# Reading an antibody interface with PRTRC system protein C

The target was PRTRC system protein C from Gammaproteobacteria, and the sequence used may represent one domain of it.

Target sequence: MTTNTITLVRVFKMGAVRLADPAPGVPAEEAVKLYAAAYPHLANAALGEPQVIGEELHYPVVLPDVKTKG

Its binding site combined strands, a helical region and neighboring loops. The binder was an antibody Fv, made of heavy-chain and light-chain variable domains.

Starting Fv: VH: EVQLVESGGGLVKPGGSLRLSCAASGFTFSDFDMHWVRQTPEKRLEWVATIFFDGDYTYFPDSVKGRFTISRDNAKNSLYLQMNSLRAEDTAVYYCARLVTGILVDESQIETVWGQGTTVTVSS VL: DIVMTQTPLSLSVTPGQPASISCKSSQRLSRGHRYALLNWYLQKPGQSPQLLIYYGSNRYSGVPDRFSGSGSGTDFTLKISRVEAEDVGVYYCMQSTQMPLTFGGGTKVEIK

Here is the predicted structure of the unmutated complex.
Amino acid sequence: MTTNTITLVRVFKMGAVRLADPAPGVPAEEAVKLYAAAYPHLANAALGEPQVIGEELHYPVVLPDVKTKG
Amino acid sequence: EVQLVESGGGLVKPGGSLRLSCAASGFTFSDFDMHWVRQTPEKRLEWVATIFFDGDYTYFPDSVKGRFTISRDNAKNSLYLQMNSLRAEDTAVYYCARLVTGILVDESQIETVWGQGTTVTVSS
Amino acid sequence: DIVMTQTPLSLSVTPGQPASISCKSSQRLSRGHRYALLNWYLQKPGQSPQLLIYYGSNRYSGVPDRFSGSGSGTDFTLKISRVEAEDVGVYYCMQSTQMPLTFGGGTKVEIK
């Protein structure tokens, strides 16, 4: 797909799973933490270097060495 | 032909242990979080455990925390539930499941499957 | 925990007539997300649960269009426009907005 827009759709990658941006317009590191209620280990997540893939801007989720027991 | 097949259920006395297994096929097992959900004799559905795709993160409701352990072997496409210190209220049909959770950008990743279930009866 | 309350507990429906099932959550299911993280399942007699609706209103692949989901916030509805014999079973809502994942108590649908 080809686009002339100046805005890419943000995607958060958790392994092979691609999560939608829950809050467009919010800084990416704040936005990903909105998933923490359903994915508690994301409360402490950081983001790696984003990459453009097609029309998407992919932020890999980087977790500290913290394990959650739910 | 996505499929999950549970095994390992049976009759056990209170305080006993059982280990449930779930064999997955027809999808890339290591890409997906996996869940155990149980159905009580009263037909209530209760979430029991989640393990994330890489095996490093697990979650449990308070009712089973400390007694149940979930694990996976991605090389064998297998999911496990170790149940210790079993109680009468743990009597249920146990399903392994791949659930739709989170907001997935790819419609092709919106796929769900439940096994046929395996019955655990905890009785004196 | 988010408590999911379904009503009614059972329905007896004449074939071809509509049915409506309510699911209310104790907390909003649309926290910062565009979609409510609410799923509807049908468990037919002798079978495991099967997904009907995800994200509050999206029909899962292969689900007939007589099934529709609606609602937002805390109030959600599953409608069957014309109940058929194959629709008999127990319907459950489930939220995945936060851990623990929680289900409604179920609504049994029967044909009279």

Numbering runs sequentially along each chain and follows no antibody scheme. At the start, CDR-H3 lay along the target strand carrying R18 and A20, CDR-H2 covered target M14, Y39 and H41, and CDR-L3 met target A37 and P40.

Every structure and binding outcome here came from prediction, with nothing measured in a laboratory. Each step made one or more substitutions in the parent sequence, meaning the best design so far, and was judged against it.

## The heavy-chain loops and the target strand

Step 1 introduced heavy-chain F52W, and the modelled interface was essentially unchanged. Phenylalanine had rested against target M14, Y39 and H41, while tryptophan kept M14 and H41 but lost Y39. The larger ring fitted without evident benefit and was not kept.

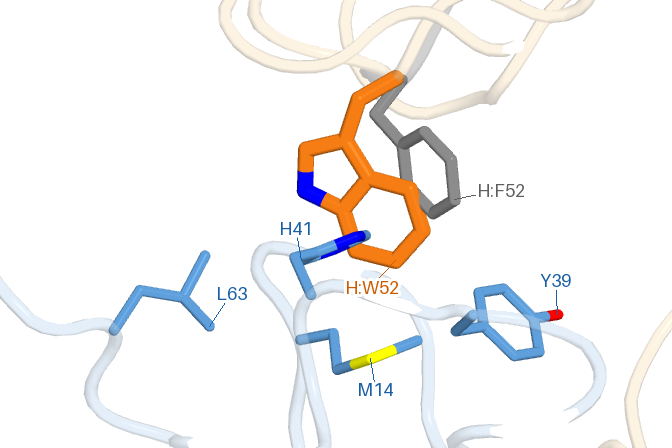
Heavy-chain F52W is shown with the old side chain in gray, the new one in orange, and target M14, Y39, H41 and L63 in blue. Each close-up shows one of several predicted models, with close polar atoms joined by dashes; the discussion ignores those that don't recur across predictions.

In step 2, heavy-chain I103V/L104D was disfavored by the calculation. I103 had contacted target A20 and shared a backbone hydrogen bond with it, while L104 only grazed target V17, R18 and L19. The variant could not be placed reliably, so its contacts were unknown. A charge beside that largely hydrophobic strand may have been costly, but neither substitution was tested alone.

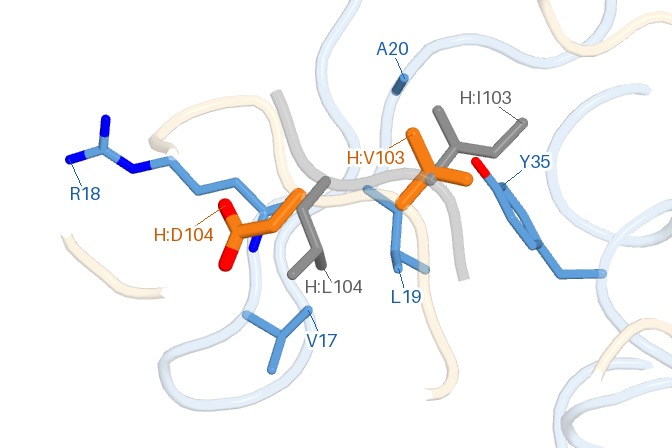
Heavy-chain I103V/L104D appears beside target V17, R18, L19, A20 and Y35.

With heavy-chain G102F/V105Q in step 3, the modelled interface improved. Glycine, which has no side chain, had scarcely reached target L19 and Y39, whereas F102 nestled among target M14, L19, Y35, Y39 and L42. Q105 preserved valine's contacts with target V11 and R18, including the backbone hydrogen bond to R18, but gave up A20. Heavy-chain D33 also gained a hydrogen bond to target Y39.

Filling a hydrophobic pocket is a plausible explanation, since it shields nonpolar surface from water, although the credit belonged to the pair. Both substitutions entered the parent sequence.

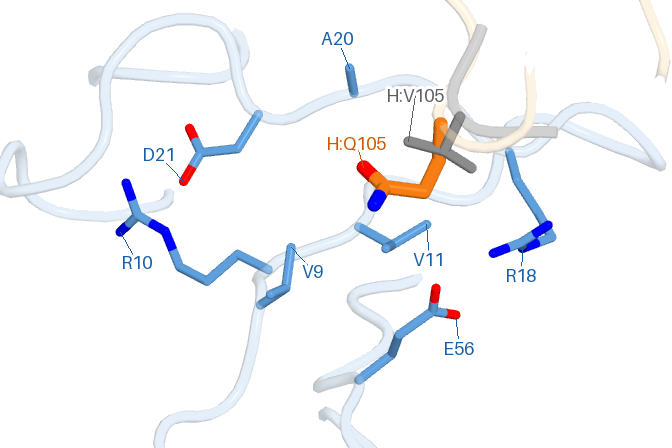
Heavy-chain V105Q is shown near target V9, V11, R18, A20 and E56.

## CDR-H2 and the surface around target Y39 and H41

Step 4 combined heavy-chain Y59N with light-chain G32W, and the result was expected to be a weaker binder. Heavy-chain Y59 had covered target Y39, P40 and H41 and formed hydrogen bonds to both the backbone and side chain of H41. The shorter asparagine made no lasting contact. Light-chain W32 reached target L34 and Y35 and bonded to the L34 backbone, where glycine had only skimmed target P22. Those gains apparently could not replace the tyrosine's mix of packing and polar bonds.

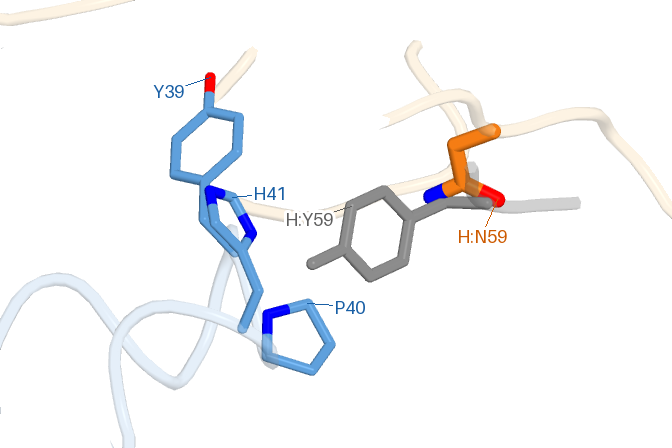
Heavy-chain Y59N is drawn with target Y39, P40 and H41.

The calculation was indifferent to heavy-chain D56N/Y57W in step 5. N56 lost the backbone hydrogen bond that aspartate had shared with target T68. W57 kept target H41 and V66, left L63, and lay against P64 instead of bonding to its backbone. This edge of the site seemed to accept another aromatic ring, and the parent sequence stayed as it was.

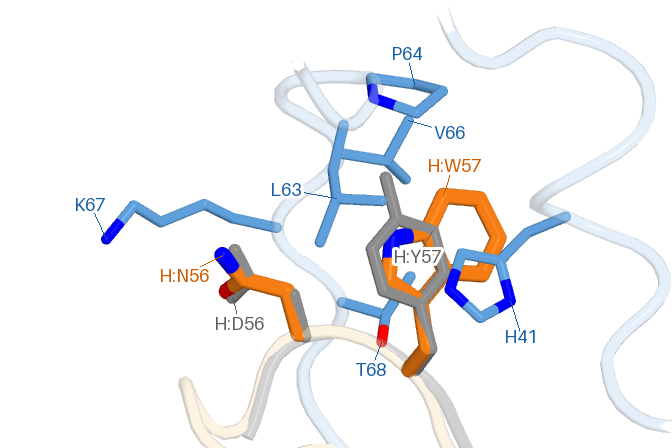
Heavy-chain D56N/Y57W is shown with target H41, L63, P64, V66 and T68.

Heavy-chain D56R/F102R, in step 6, also left the prediction about level. R56 exchanged the bond to target T68 for a salt bridge with target D65 and a hydrogen bond to the L63 backbone. R102 retained target M14, L19 and Y39 and hydrogen-bonded to Y39, but lost Y35 and L42. Arginine's long hydrocarbon stem can partly stand in for a hydrophobic residue, though gains at one position may have masked losses at the other. Neither was adopted.

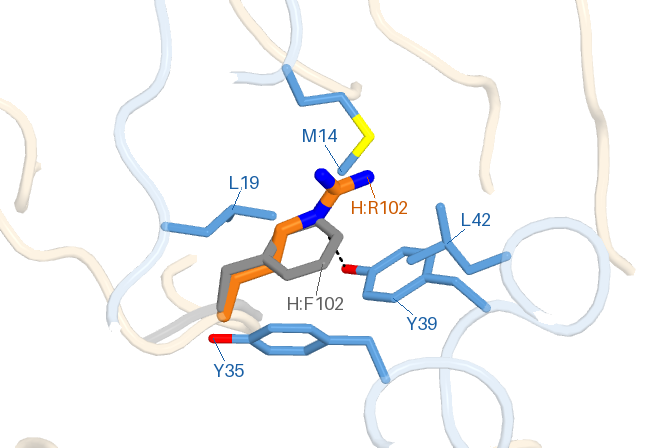
Heavy-chain F102R appears among target M14, L19, Y35, Y39 and L42.

Step 7 tried heavy-chain F102Y alone, with no clear change in the modelled interface. Tyrosine held target M14, L19 and Y39 but not Y35 or L42, and the hydrogen bond from heavy-chain D33 to target Y39 disappeared. The added hydroxyl seemed tolerable in this setting, but F102 remained.

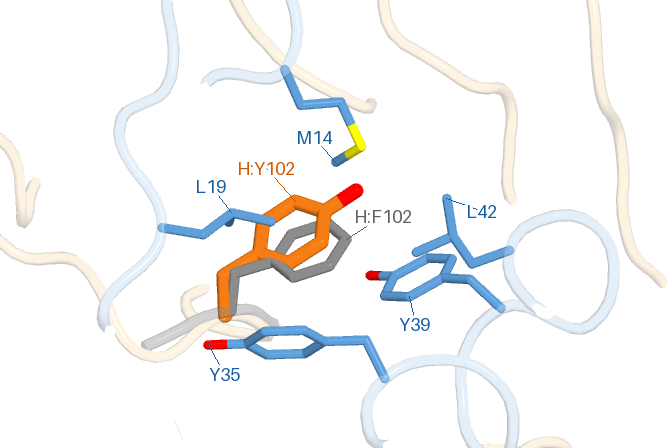
Heavy-chain F102Y is drawn among target M14, L19, Y35, Y39 and L42.

In step 8, heavy-chain Y57F/Y59I/L104D was strongly disfavored. No dependable binding geometry emerged. In the parent sequence, Y57 had hydrogen-bonded to the target P64 backbone and Y59 to target H41, while L104 sat loosely beside the strand. The variant removed both hydroxyls and added a charge. Replacing Y59 and introducing D104 had each featured in an earlier setback, so either or both might have contributed.

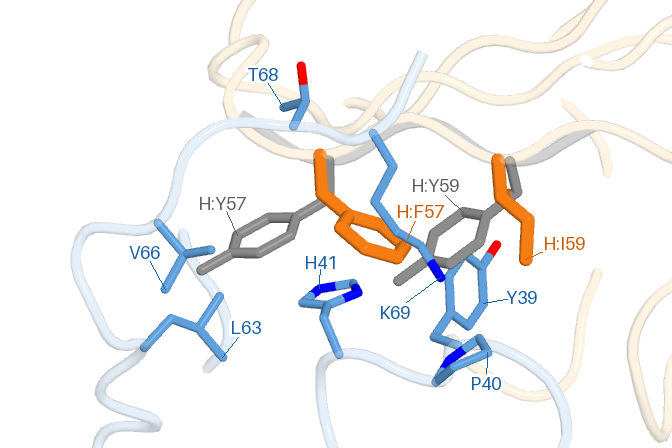
Heavy-chain Y57F/Y59I is laid onto the earlier design's pose, near target Y39, P40, H41, L63 and V66.

## CDR-L3 and its neighbors at the helical region

Light-chain L101P made little difference to the calculation in step 9 and was not retained. Neither residue held a persistent contact with the target. Nearby, light-chain T97 gained a backbone hydrogen bond with target A38 while light-chain Q98 lost its contact with A37, suggesting a small rearrangement with no net benefit.

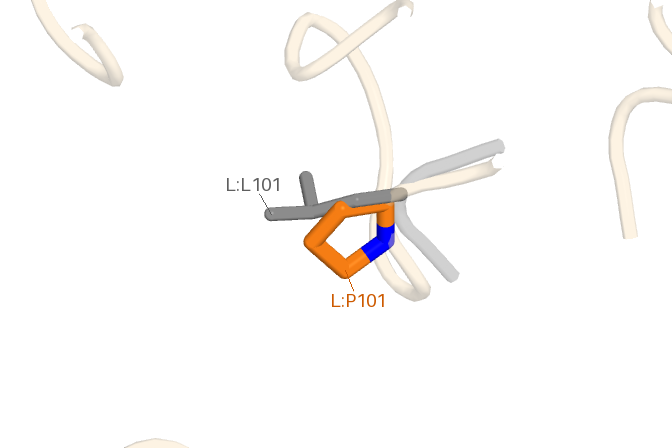
Light-chain L101P is shown with no target residue close enough to draw.

After heavy-chain I103W in step 10, predicted binding was about the same. The backbone hydrogen bond with target A20 survived, packing shifted from A20 to target Y35, and the backbone of W103 bonded to Y35. A position that pairs through its main chain can often tolerate quite different side chains. The parent sequence kept isoleucine.

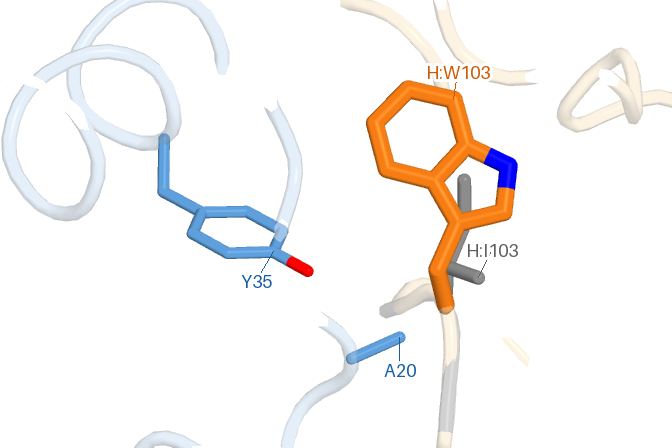
Heavy-chain I103W appears beside target A20 and Y35.

Step 11 joined heavy-chain F52W to light-chain Q98N/M99G, and the modelled interface improved greatly. Heavy-chain W52 kept target M14, Y39 and H41 and traded L63 for L42. Light-chain N98 sat more loosely against target A37, and G99 shed methionine's contacts with target A38 and Y39 while preserving the backbone hydrogen bond to A37. Farther away, heavy-chain Q105 bonded to target E56, light-chain H33 met target L34, and light-chain R34 gained a backbone hydrogen bond with target P22.

Heavy-chain F52W alone had been neutral in the starting design. Trimming CDR-L3 may have let the Fv settle differently around the larger ring, but the individual effects were not separated. All three substitutions were carried forward.

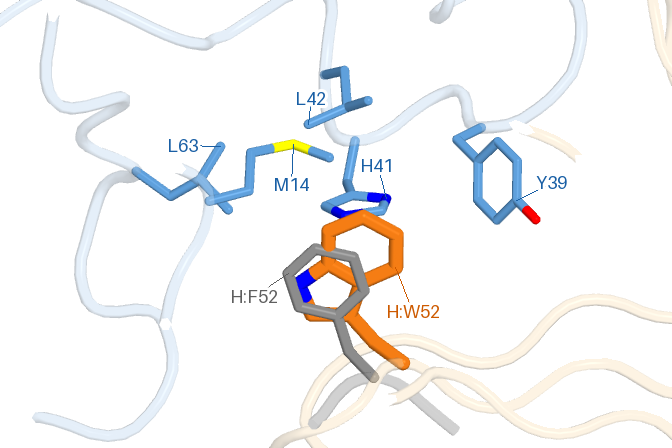
Heavy-chain F52W is shown with target M14, Y39, H41, L42 and L63.

With light-chain N98T/G99P in step 12, the modelled interface deteriorated sharply. T98 remained as peripheral as asparagine. P99 touched target A38 but lost the backbone hydrogen bond to A37, consistent with proline having no amide hydrogen to donate. Both methionine and glycine had supported that bond. Heavy-chain D33 and T101 also lost interactions with target Y39, as did heavy-chain Y59 with the H41 backbone. Proline was the likelier cause, though it was not isolated.

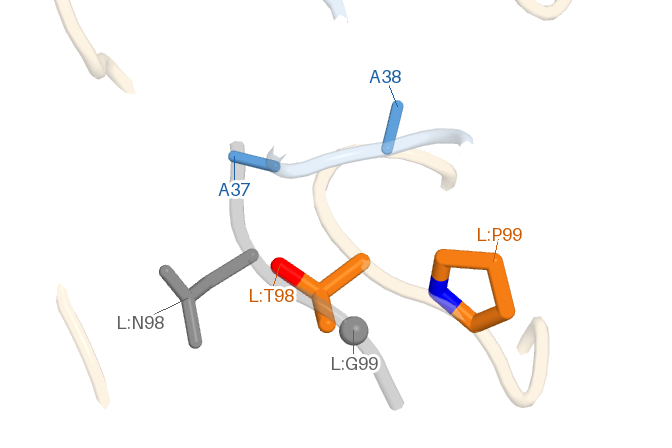
Light-chain N98T/G99P is drawn beside target A37 and A38.

## The light-chain rim and the central pocket

Light-chain G32S/N98D, in step 13, was expected to be a much weaker binder. Both positions made only glancing contact before and after, so their own contacts explained little. Light-chain R34, however, lost its backbone pairing with target P22. Serine may have restricted a loop shape available to glycine, or the new charge may have been poorly suited to target A37 and A38.

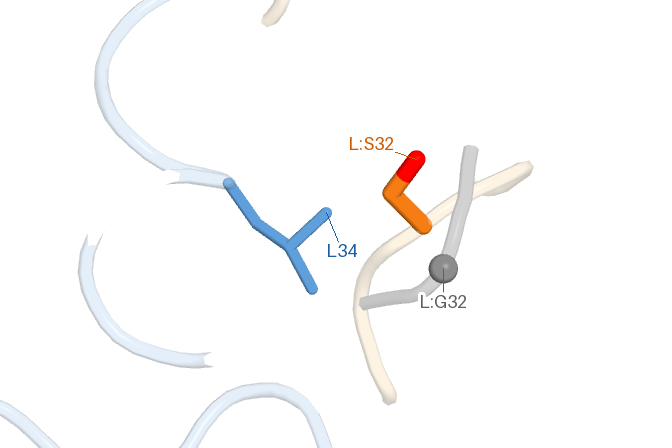
Light-chain G32S appears near target L34.

Step 14 paired heavy-chain Y57V with light-chain R31K/R34T and was heavily disfavored by the calculation. Heavy-chain V57 still reached target H41 but no longer L63 or V66. Light-chain K31 stayed marginal, while T34 lost everything arginine had supplied: hydrogen bonds to the backbones of target D21 and P22, and packing against P22 and P24. Shorter side chains probably loosened both edges of the interface, in unknown proportion.

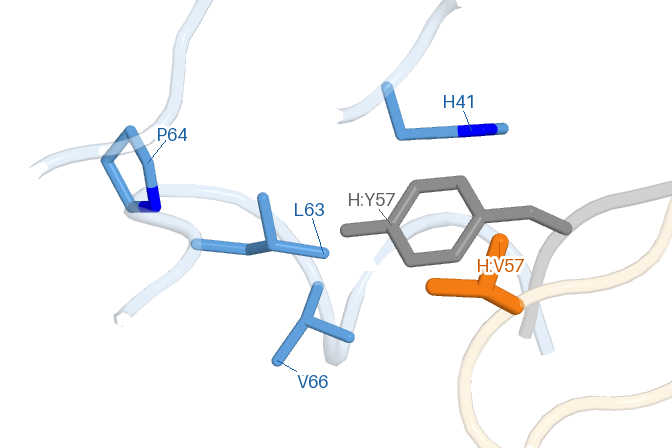
Heavy-chain Y57V is shown with target H41, L63, P64 and V66.

Predicted binding held steady with light-chain G56A in step 15. This CDR-L2 position had no stable target contact in either form, so the extra methyl group presumably had little to act on. Heavy-chain D56 picked up a contact with target V66, but the parent sequence was unchanged.

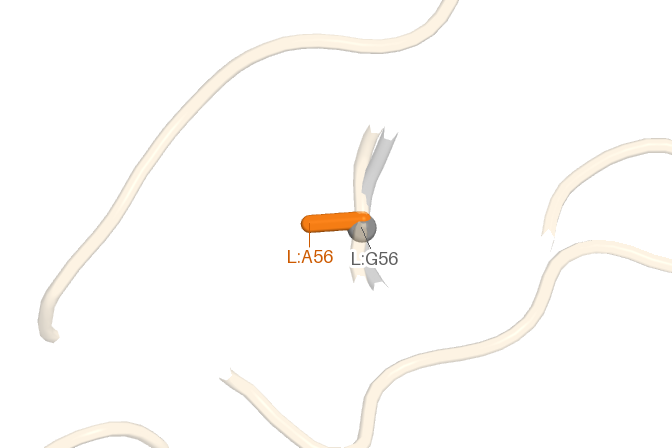
Light-chain G56A is shown without target residues, as none lay near enough to draw.

Step 16 returned to heavy-chain F102Y, and the modelled interface deteriorated markedly. Tyrosine kept target M14, L19, Y35 and Y39 but lost L42. The interactions of heavy-chain D33, T101 and Y59 that had vanished in step 12 were lost again.

The same substitution had been neutral in step 7. One reading is that, with heavy-chain W52 now also against target L42, the pocket had less freedom to accommodate a hydroxyl. Tolerance in one parent sequence did not guarantee tolerance in another.

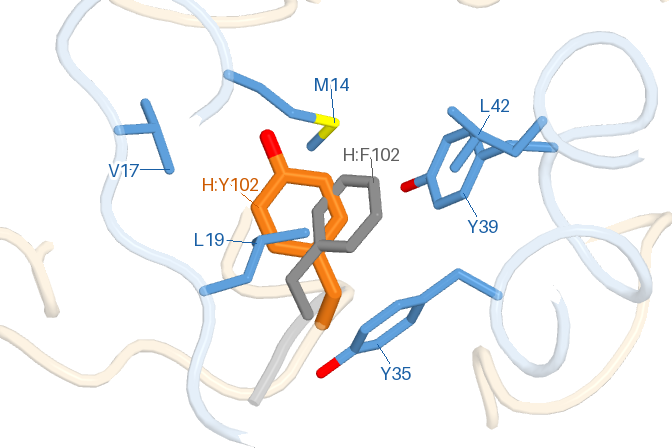
Heavy-chain F102Y appears among target M14, V17, L19, Y35, Y39 and L42.

In step 17, light-chain H33L was favored by the calculation and joined the parent sequence. Leucine lay against target L34 and Y35, just as histidine had, and heavy-chain D56 gained a contact with target V66. That distant contact had also appeared in the neutral step 15, so local chemistry was the more likely explanation. Leucine suits a hydrophobic patch and avoids the cost of burying histidine's polar nitrogens.

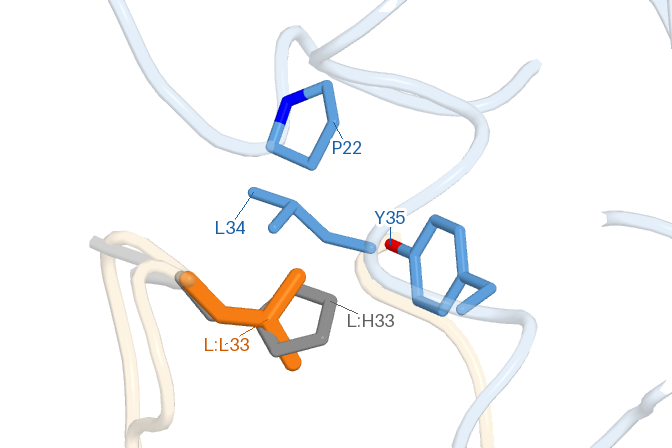
Light-chain H33L is drawn with target P22, L34 and Y35.

Light-chain S96P, in step 18, gave a predicted weaker binder. Both residues merely brushed target A38. Elsewhere, light-chain L37 lost its packing against target Y35 and heavy-chain D106 against target R18, although heavy-chain Y57 regained target V66. Proline's constrained backbone may have shifted neighboring loops, but the local contacts did not account for the result.

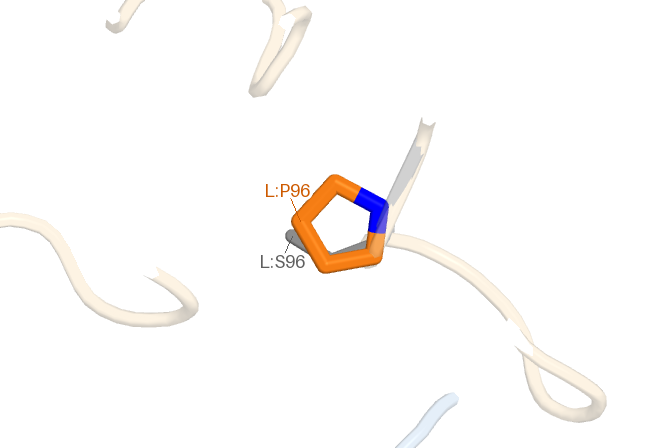
Light-chain S96P is shown with no target residue within drawing distance.

## The whole interface

The best design came from step 17 and was expected to be a much stronger binder than the starting Fv. It carried heavy-chain F52W/G102F/V105Q and light-chain H33L/Q98N/M99G.

Final Fv: VH: EVQLVESGGGLVKPGGSLRLSCAASGFTFSDFDMHWVRQTPEKRLEWVATIWFDGDYTYFPDSVKGRFTISRDNAKNSLYLQMNSLRAEDTAVYYCARLVTFILQDESQIETVWGQGTTVTVSS VL: DIVMTQTPLSLSVTPGQPASISCKSSQRLSRGLRYALLNWYLQKPGQSPQLLIYYGSNRYSGVPDRFSGSGSGTDFTLKISRVEAEDVGVYYCMQSTNGPLTFGGGTKVEIK

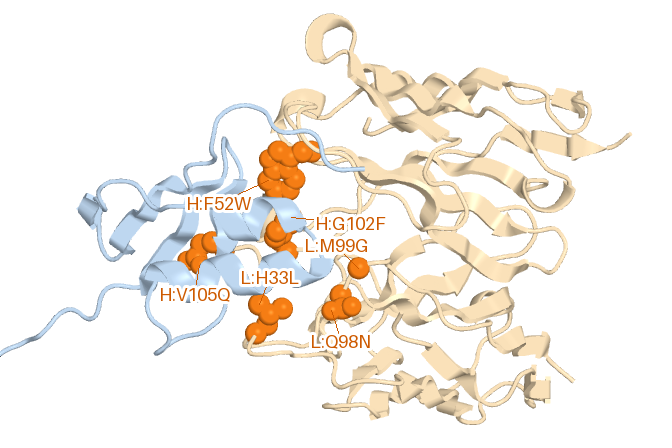
The whole final complex is shown with the target in pale blue, the binder in pale orange, and side chains that differ from the start as orange spheres.

At the center, the predictions favored an aromatic core over target M14, L19, Y35, Y39 and L42, supplied by heavy-chain F102 together with W52. Beside it, they favored keeping heavy-chain Y59 to cover and hydrogen-bond target H41, an aromatic ring at heavy-chain 57, and polar partners for target Y39 in heavy-chain D33 and T101. Along the target strand, heavy-chain I103 and Q105 paired through their backbones with A20 and R18, while heavy-chain D106 formed a salt bridge with R18.

On the light-chain side, the calculation preferred a nonpolar leucine at 33 against target L34 and Y35. The best design also retained light-chain R34 along the target loop from D21 to P24, and a residue at light-chain 99 able to bond through its backbone to target A37.

The clearest things to avoid were tyrosine at heavy-chain 102 in the later interface and proline at light-chain 96, each tested alone. Evidence from combined substitutions also argued, less specifically, against aspartate at heavy-chain 104 or light-chain 98, proline at light-chain 99, replacing light-chain G32, and shortening heavy-chain Y57, heavy-chain Y59 or light-chain R34.